# Remodelling a nanobody against the small subunit of exodeoxyribonuclease 7

The binder covers a helical surface on the small subunit of exodeoxyribonuclease 7 from Chloroflexota, where a strip of hydrophobic side chains runs between patches of glutamate. All structures and binding outcomes here come from computation, and none has been measured.

Target sequence: MNDNSKMNLESLSFEQAMQELEQIVTQLENGEQTLQETLAYYQRGQTLVQYCLRLLEQAELTIRTVNDEKP

Starting nanobody: QVQLQESGGGLVQAGGSLRLSCAASGRTSSIKIMGWFRQAPGKEREFVAAVGRLFDFTYYADSVKGRFTISRDNAKNTVFLQMNSLKPEDTAVYYCAGESRFDLRRRKFSADYWGKGTQVTVSS

Co-folded model of the target and the binder:
Amino acid sequence: MNDNSKMNLESLSFEQAMQELEQIVTQLENGEQTLQETLAYYQRGQTLVQYCLRLLEQAELTIRTVNDEKP
Amino acid sequence: QVQLQESGGGLVQAGGSLRLSCAASGRTSSIKIMGWFRQAPGKEREFVAAVGRLFDFTYYADSVKGRFTISRDNAKNTVFLQMNSLKPEDTAVYYCAGESRFDLRRRKFSADYWGKGTQVTVSS
């Protein structure tokens, strides 16, 4: 959490990104943030999800070259 | 205390299309991911597609990529599965499922909530 507000997305491992994402989900569910904080968490969470999915896709593409789900 | 109700199943000829719906009610805030599984007679239940509820993402089983599209309407707590270019192999009971944990690492969806299922039959 402390590191996530400043970290470059591309420096995160998949596991680090998933941990941050899980923490963001917990924060959003607790509902104690201001509207601005909620929007920031949501935006960061959406970015992390897309990053994690991109990493998984790259690993899968190395093994196989069939249809990509990402349009 | 989550209820999932599927609709839209039926009989269709090969090459045809069907659209399944799944409405969630009750404590729907506990659901992080919604999706679909299917089970053909004599086979194990298999994952079909999933969509995130809090964040916007989708993923699909290889067997349905390019033919099926999952979507959501969060205002109505509803997900849809648009099934195009249907094949006899798609014949199955389709189950709506909800997962309360947020985990992208697994290929297997760890559903906590299940609907009753809706039959899809694709004739040749």
């Amino acid at each position: 959490m402390n590191d996530n507000s400043k970290m470059n997305l591309e420096s995160l491992s998949f596991e680090q990104a998933m941990q941050e994402l899980e923490q963001i989900v917990t924060q959003l569910e607790n509902g104690e943030q201001t509207l601005q904080e909620t929007l920031a968490y949501y935006q960061r969470g959406q970015t992390l999800v897309q990053y994690c999915l991109r990493l998984l896709e790259q690993a899968e593409l190395t093994i196989r070259t069939v249809n990509d789900e990402k349009p | 205390q989550v209820q999932l109700q599927e609709s839209g199943g039926g009989l269709v000829q090969a090459g045809g299309s069907l659209r399944l719906s799944c409405a969630a009610s009750g404590r729907t805030s506990s659901i992080k991911i919604m999706g679909w599984f299917r089970q053909a007679p004599g086979k194990e239940r298999e994952f079909v597609a999933a969509v995130g509820r809090l964040f916007d993402f989708t993923y699909y089983a290889d067997s349905v990529k390019g033919r099926f599209t999952i979507s959501r309407d969060n205002a109505k707590n509803t997900v849809f599965l648009q099934m195009n270019s249907l094949k006899p192999e798609d014949t199955a009971v389709y189950y709506c499922a909800g997962e309360s944990r947020f985990d992208l690492r697994r290929r297997k969806f760890s559903a906590d909530y299940w609907g009753k299922g809706t039959q899809v039959t694709v004739s040749s």

Numbering runs sequentially along each chain and follows no antibody scheme. In the starting model, the binder's CDR2 lays L54, F55 and F57 along the strip, from target L21, V25 and L28 across to V49 and L53. CDR3 brings F102, L104 and R105 to the part that extends toward target M18 and F14. Salt bridges join binder K32, R105, K65 and D62 to target E29, E22, E60 and R64, respectively.

Every substitution is in the binder, and each trial is compared with the parent, the best design up to that point.

## Trial 1

With K32→A + L54→G, predicted affinity decreases sharply, and the binder has no reliable placement. In the parent, K32 of CDR1 lies against target V25 and pairs with E29, while L54 covers V25 and L28. Shortening both probably strips this edge of a charge pair and hydrophobic cover at once.

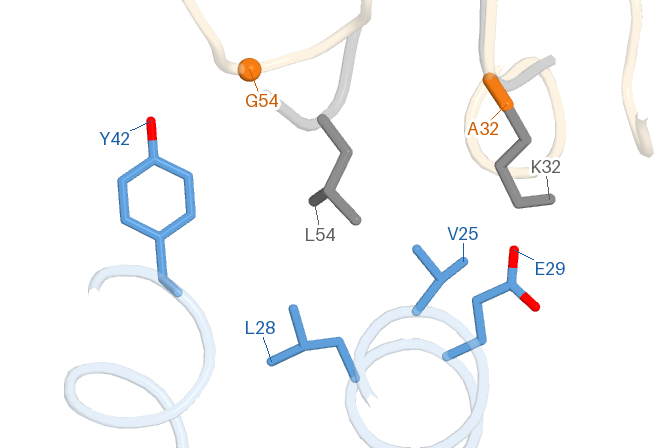
K32→A + L54→G laid onto the parent's pose near target V25, L28, E29 and Y42, with old side chains gray, new ones orange and target residues blue. The close-ups each come from a single predicted structure, whose polar contacts are dashed; the text counts only contacts that most of the models share.

## Trial 2

K32→L + G52→M comes out far behind in the prediction, without a trustworthy pose. Leucine keeps hydrophobic bulk but cannot pair with target E29. Binder G52, in CDR2, has no regular target contact, and a methionine there may crowd the loop. Either could be responsible.

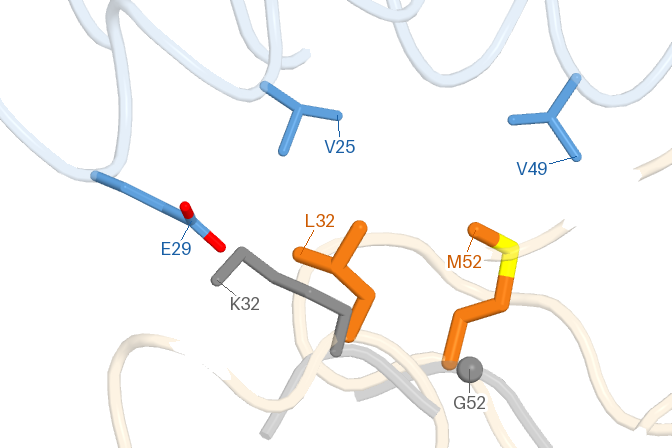
K32→L + G52→M near target V25, E29 and V49.

## Trial 3

D56→N + F102→T + L104→V brings a large decrease in predicted affinity and leaves the docking uncertain. The parent's D56 makes backbone hydrogen bonds to target Q46 and Q50, which asparagine could in principle keep. The likelier cost is in CDR3, where short, branched residues replace F102, against target L21, V25 and V49, and L104, against M18.

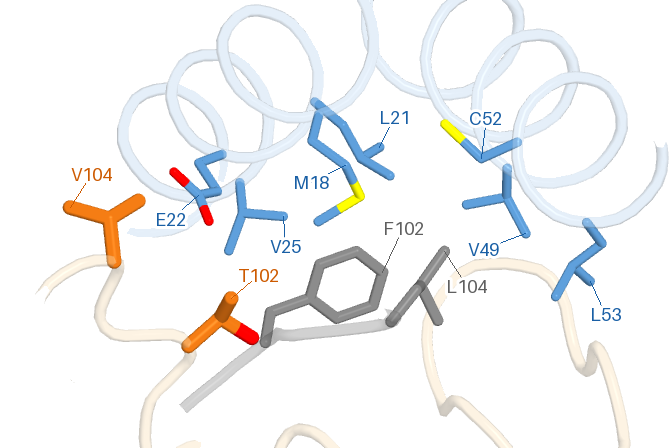
F102→T + L104→V overlaid on the parent's pose, with target M18, L21, V25 and V49.

## Trial 4

Predicted affinity decreases steeply for E99→G + K108→R, and no convincing complex forms. Neither CDR3 residue consistently touches the target in the parent, so contacts do not explain the result. Glycine might loosen the base of the loop.

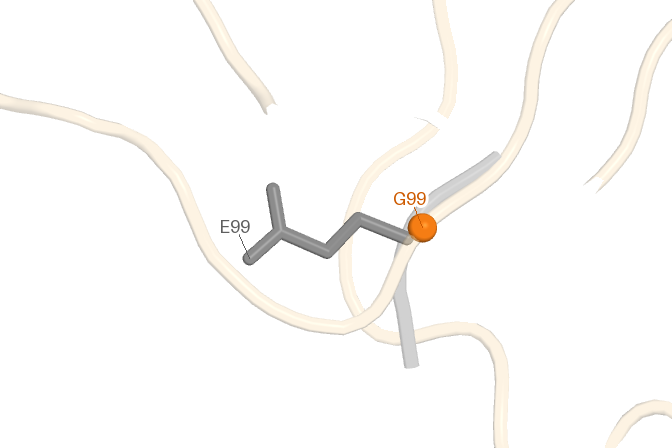
E99→G, with no target residue close enough to draw.

## Trial 5

F57→P + F102→L + R105→F falls far behind in the prediction, its position on the target unresolved. Proline removes the ring lying over target V49 and L53 and constrains the CDR2 backbone. Leucine offers less surface to target L21 and V25, and phenylalanine cannot replace the salt bridge from R105 to E22. These costs cannot be separated.

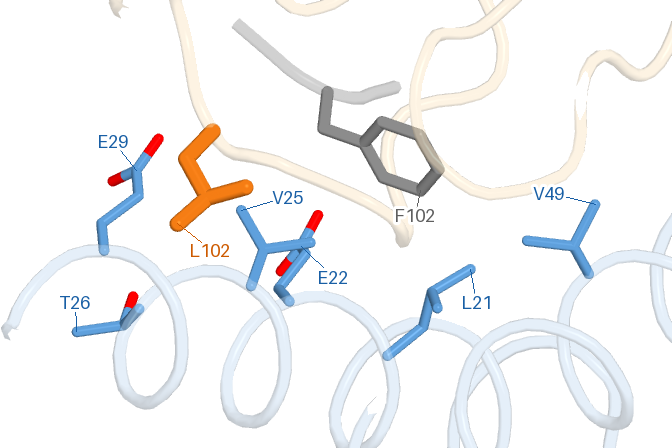
F102→L set on the parent's pose, near target L21, V25 and V49.

## Trial 6

Y59→F + F102→M comes out ahead in the prediction. Where Y59 had no persistent contact, F59 rests against target L53, extending the CDR2 hydrophobic patch. M102 keeps target L21 but gives up V25 and V49. Elsewhere, binder L54 loses target L28, and R105 loses its bridge to E22.

A gain despite these losses suggests that fit matters more than the sheer extent of contact. Flexible methionine may help CDR3 settle, since L104 now also reaches target V49 and C52, but neither substitution is tested alone. Both pass into the new parent.

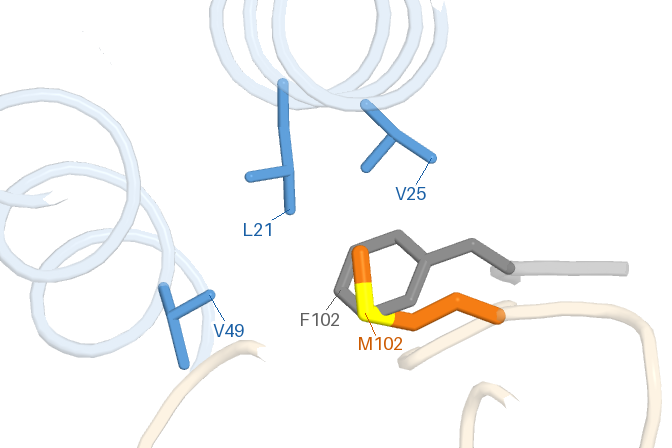
F102→M beside target L21, V25 and V49.

## Trial 7

For F55→V + D56→E + L104→I, predicted affinity decreases greatly and the pose becomes unreliable. F55 sits at the heart of the interface, among target L21, L28, Y42, G45, Q46 and V49. Glycine in a helix leaves room for a ring to lie close, and valine probably cannot fill that space. The accompanying changes, at the backbone-bonded D56 and the hydrophobic L104, may contribute.

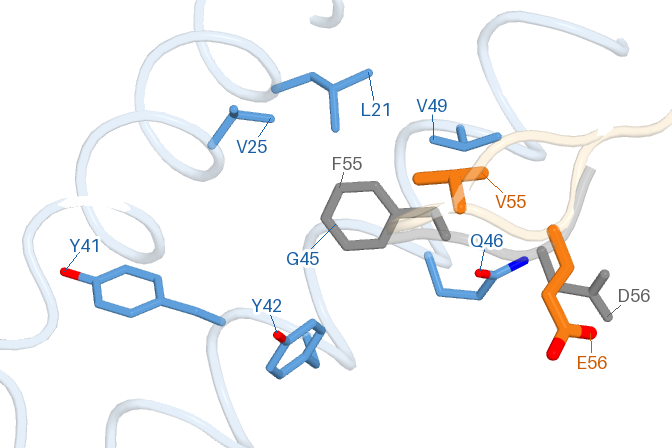
F55→V + D56→E superimposed on the parent's pose, with target L21, Y42, G45, Q46 and V49.

## Trial 8

D56→E alone leaves predicted affinity essentially unchanged, and the parent stays. The hydrogen bonds to target Q46 and Q50 survive, as expected for bonds made through the backbone. This points to the other substitutions as the trouble in trial 7.

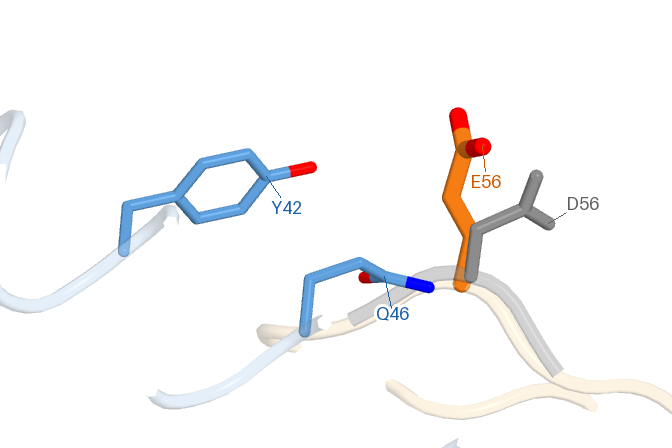
D56→E next to target Y42 and Q46.

## Trial 9

S29→T + L54→F + F59→Y comes out behind in the prediction. Binder residue 29, in CDR1, only grazes target E29 in either form. F54 keeps target V25 and adds E29, and F55 gains V25, but Y59 lets go of L53. That lost contact, or a ring pressed against an acidic side chain, may outweigh the additions.

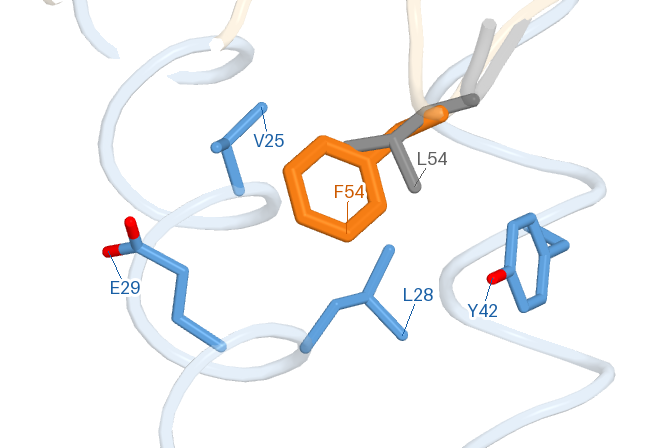
L54→F near target V25, L28, E29 and Y42.

## Trial 10

Predicted affinity decreases heavily with F55→L + D56→M + L104→I, which yields no dependable pose. Leucine is hydrophobic but lacks the flat face that F55 presents around target G45. Methionine replaces an acid beside target Q46, and isoleucine reshapes the side chain meeting M18, V49 and C52. As in trial 7, positions 55 and 104 change together, so neither can take sole blame.

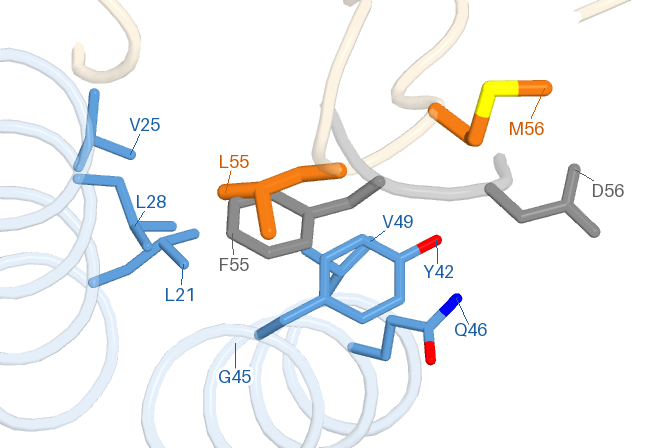
F55→L + D56→M among target L21, L28, Y42, G45, Q46 and V49.

## Trial 11

L104→Y + R107→Y ends up far behind in the prediction, with no clear binding arrangement. Tyrosine may be too large and polar for the leucine's place among target M18, V49 and C52. The second CDR3 substitution also removes the salt bridge that R107 makes to target E60 in this parent.

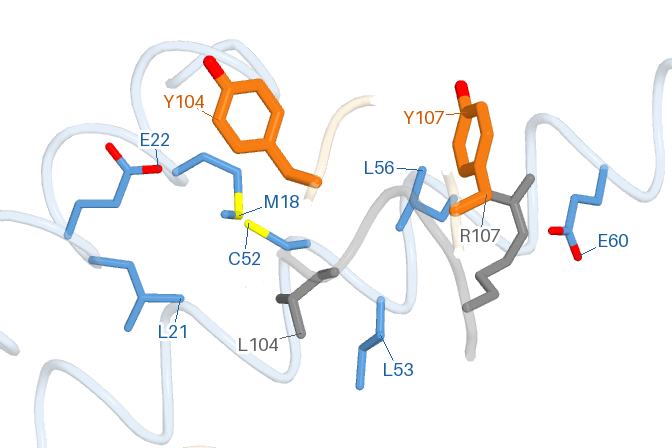
L104→Y + R107→Y placed on the parent's pose, near target M18, C52, L56 and E60.

## Trial 12

With L104→V alone, predicted affinity decreases. Valine touches target L53 but loses M18, V49 and C52, and a new contact between binder F55 and target V25 does not compensate. The site appears to need leucine's reach and shape as well as its hydrophobicity.

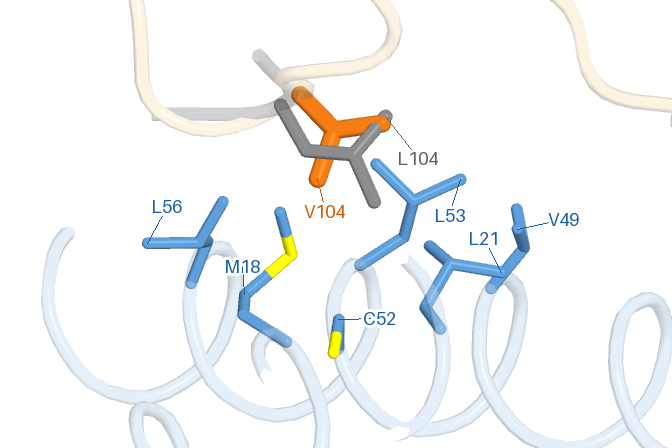
L104→V with target M18, V49, C52 and L53.

## Trial 13

S29→T + F55→Y + F57→L produces a large decrease in predicted affinity, and the binder cannot be placed with confidence. Position 29 is peripheral, so suspicion falls on CDR2. Tyrosine brings a hydroxyl into the largely nonpolar surroundings of F55, while leucine reduces the cover that F57 gives target V49 and L53.

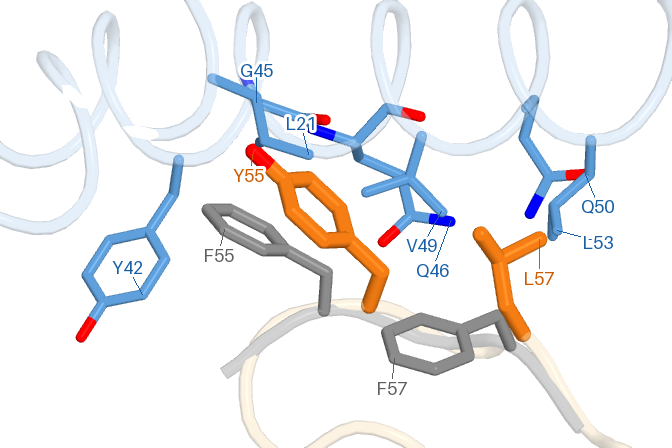
F55→Y + F57→L laid over the parent's pose, with target Y42, G45, V49 and L53.

## Trial 14

Predicted affinity increases with R107→L. The arginine lay against target E60 and formed a salt bridge with it, whereas leucine merely brushes L53. Other charges find partners: binder K108 pairs with target E60, K65 with E57, and D62 again with R64.

The benefit therefore seems indirect, with the loss of arginine allowing a better arrangement of charge pairs along this edge. L107 is carried forward.

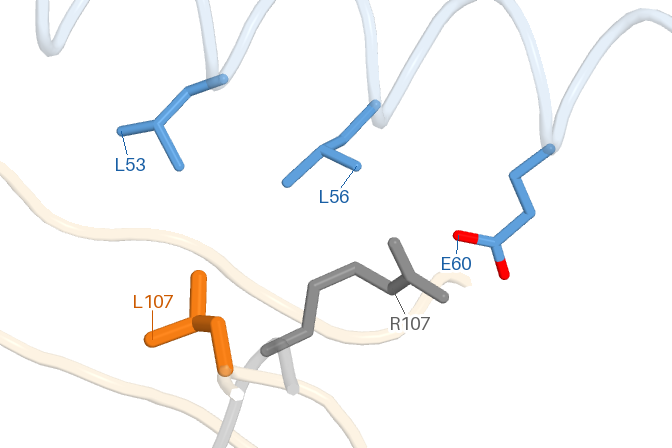
R107→L near target L53, L56 and E60.

## Trial 15

D56→S is about level with the parent in the prediction and is not kept. Serine retains the backbone hydrogen bond to target Q46 and loses the one to Q50. Together with trial 8, this suggests that neither the charge nor the exact length of this side chain is critical.

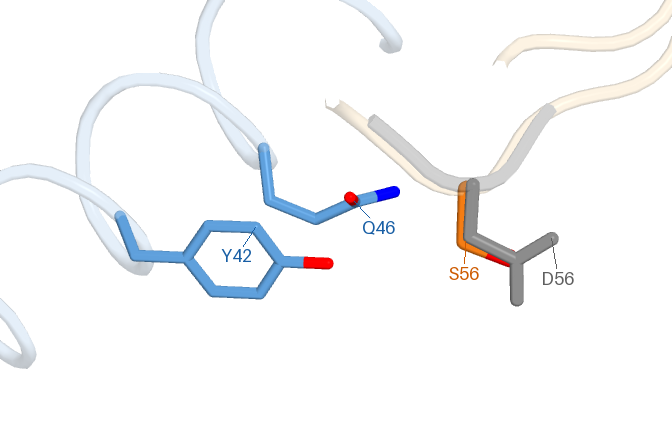
D56→S beside target Y42 and Q46.

## Trial 16

F55→Y + F57→L + L107→F comes out far behind in the prediction, lacking a credible pose. L107 has only a glancing contact with target L53, though a ring there could be awkward. The CDR2 pair is shared with trial 13, which strengthens the inference that the surface around target G45 and V49 needs at least one of these phenylalanines unchanged.

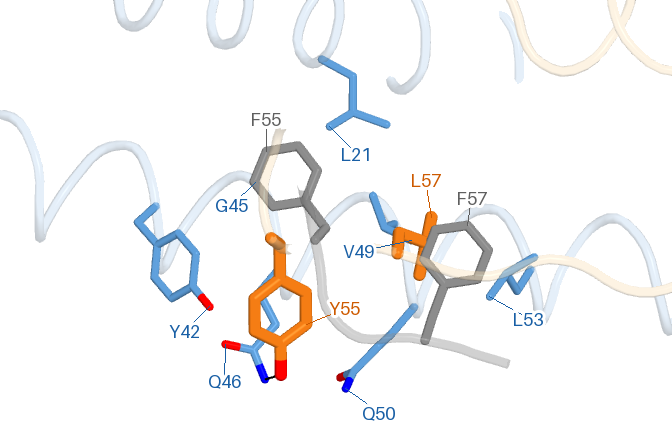
F55→Y + F57→L with target Y42, G45, Q46, V49 and L53.

## Trial 17

With F55→N + R105→F, predicted affinity decreases drastically and the docking is undefined. Asparagine puts a small polar group into the central hydrophobic site. In this parent, R105 lies against target F14 and once more bridges to E22, so phenylalanine also forfeits a charge pair.

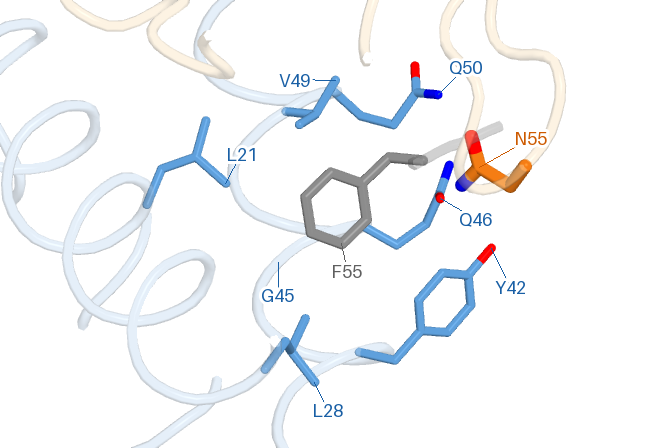
F55→N overlaid on the parent's pose, among target L21, L28, Y42, G45 and V49.

## Trial 18

F59→Y + E99→N + K108→M comes out ahead in the prediction. Y59 keeps the phenylalanine's contacts with target L53 and E57 and adds a hydrogen bond to E60. M108 still lies against E60, without the lysine's salt bridge. Position 99 stays clear of the target, although removing an acid may suit this glutamate-rich surface.

The same tyrosine made no lasting contact in trial 9, so its value probably depends on its neighbours. No single substitution can be credited, and all three enter the parent.

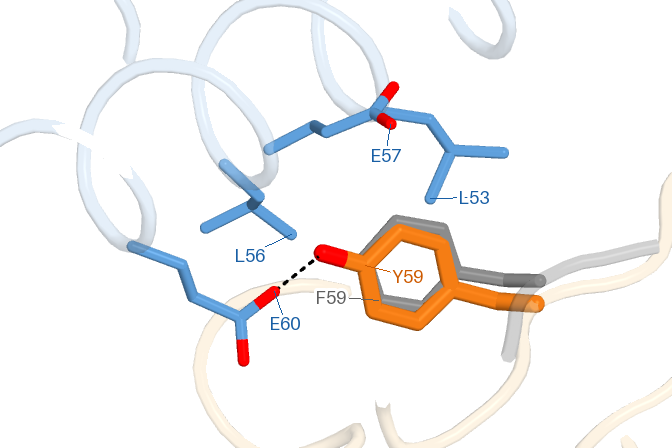
F59→Y near target L53, L56, E57 and E60.

## Trial 19

D56→L + L104→Y + R105→P gives a large decrease in predicted affinity, and no pose can be trusted. Leucine is nonpolar beside target Q46 and Q50, and tyrosine again challenges the site formed by M18, V49, C52 and L53. Proline removes the contacts of R105 with target F14 and E22 and may distort CDR3.

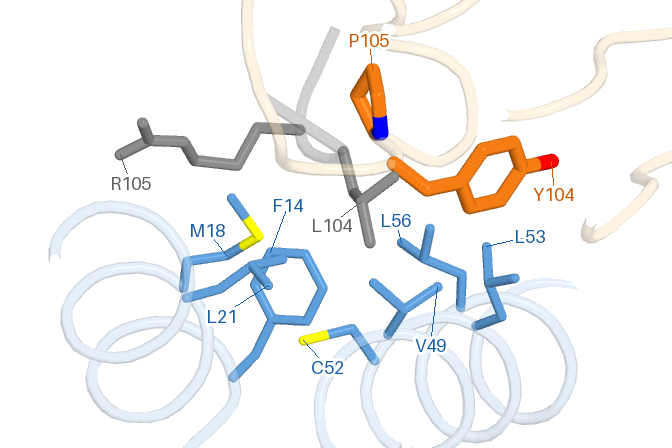
L104→Y + R105→P set on the parent's pose, with target F14, M18, C52 and L53.

## What this target wants

The best design is that of trial 18, which differs from the start by E99→N + F102→M + R107→L + K108→M. It is far ahead of the starting nanobody in the prediction, and its interface is modelled with moderate confidence.

Final sequence: QVQLQESGGGLVQAGGSLRLSCAASGRTSSIKIMGWFRQAPGKEREFVAAVGRLFDFTYYADSVKGRFTISRDNAKNTVFLQMNSLKPEDTAVYYCAGNSRMDLRRLMFSADYWGKGTQVTVSS

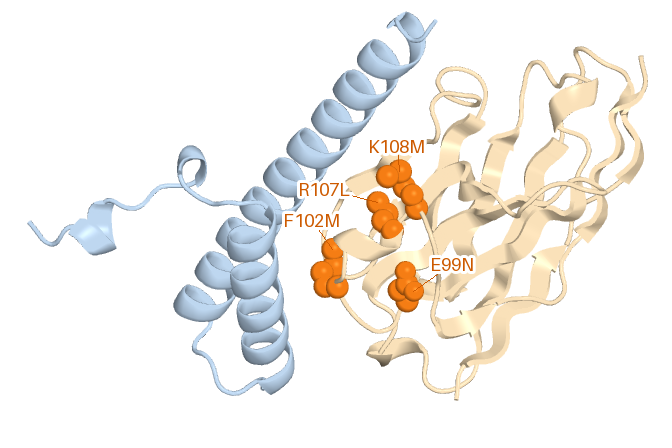
The whole final complex, with the target pale blue, the binder pale orange and side chains that differ from the start as orange spheres.

The predictions favor a hydrophobic centre with well-matched shapes: binder F55 over target G45 and its neighbours, F57 on V49 and L53, L104 among M18, V49, C52 and L53, and M102 against L21 and V25. Every variant that replaces F55 or F57 falls far behind, though always with other substitutions present. At 104, valine alone is enough to lower predicted affinity.

Around that centre, they favor keeping binder L54 on target V25, and the positive charges of K32 and R105 opposite E29 and E22. Near target E60, leucine is preferred to arginine at 107, and the best design uses the Y59 hydroxyl and M108, flanked by framework salt bridges from K65 and D62. Position 56 bonds through its backbone and accepts aspartate, glutamate or serine.

The changes to avoid, on these predictions, are shrinking the central side chains, adding polar groups to them, and putting proline in the contact loops. A salt bridge is not automatically worth keeping, and a loop residue that misses the target is not automatically safe to change.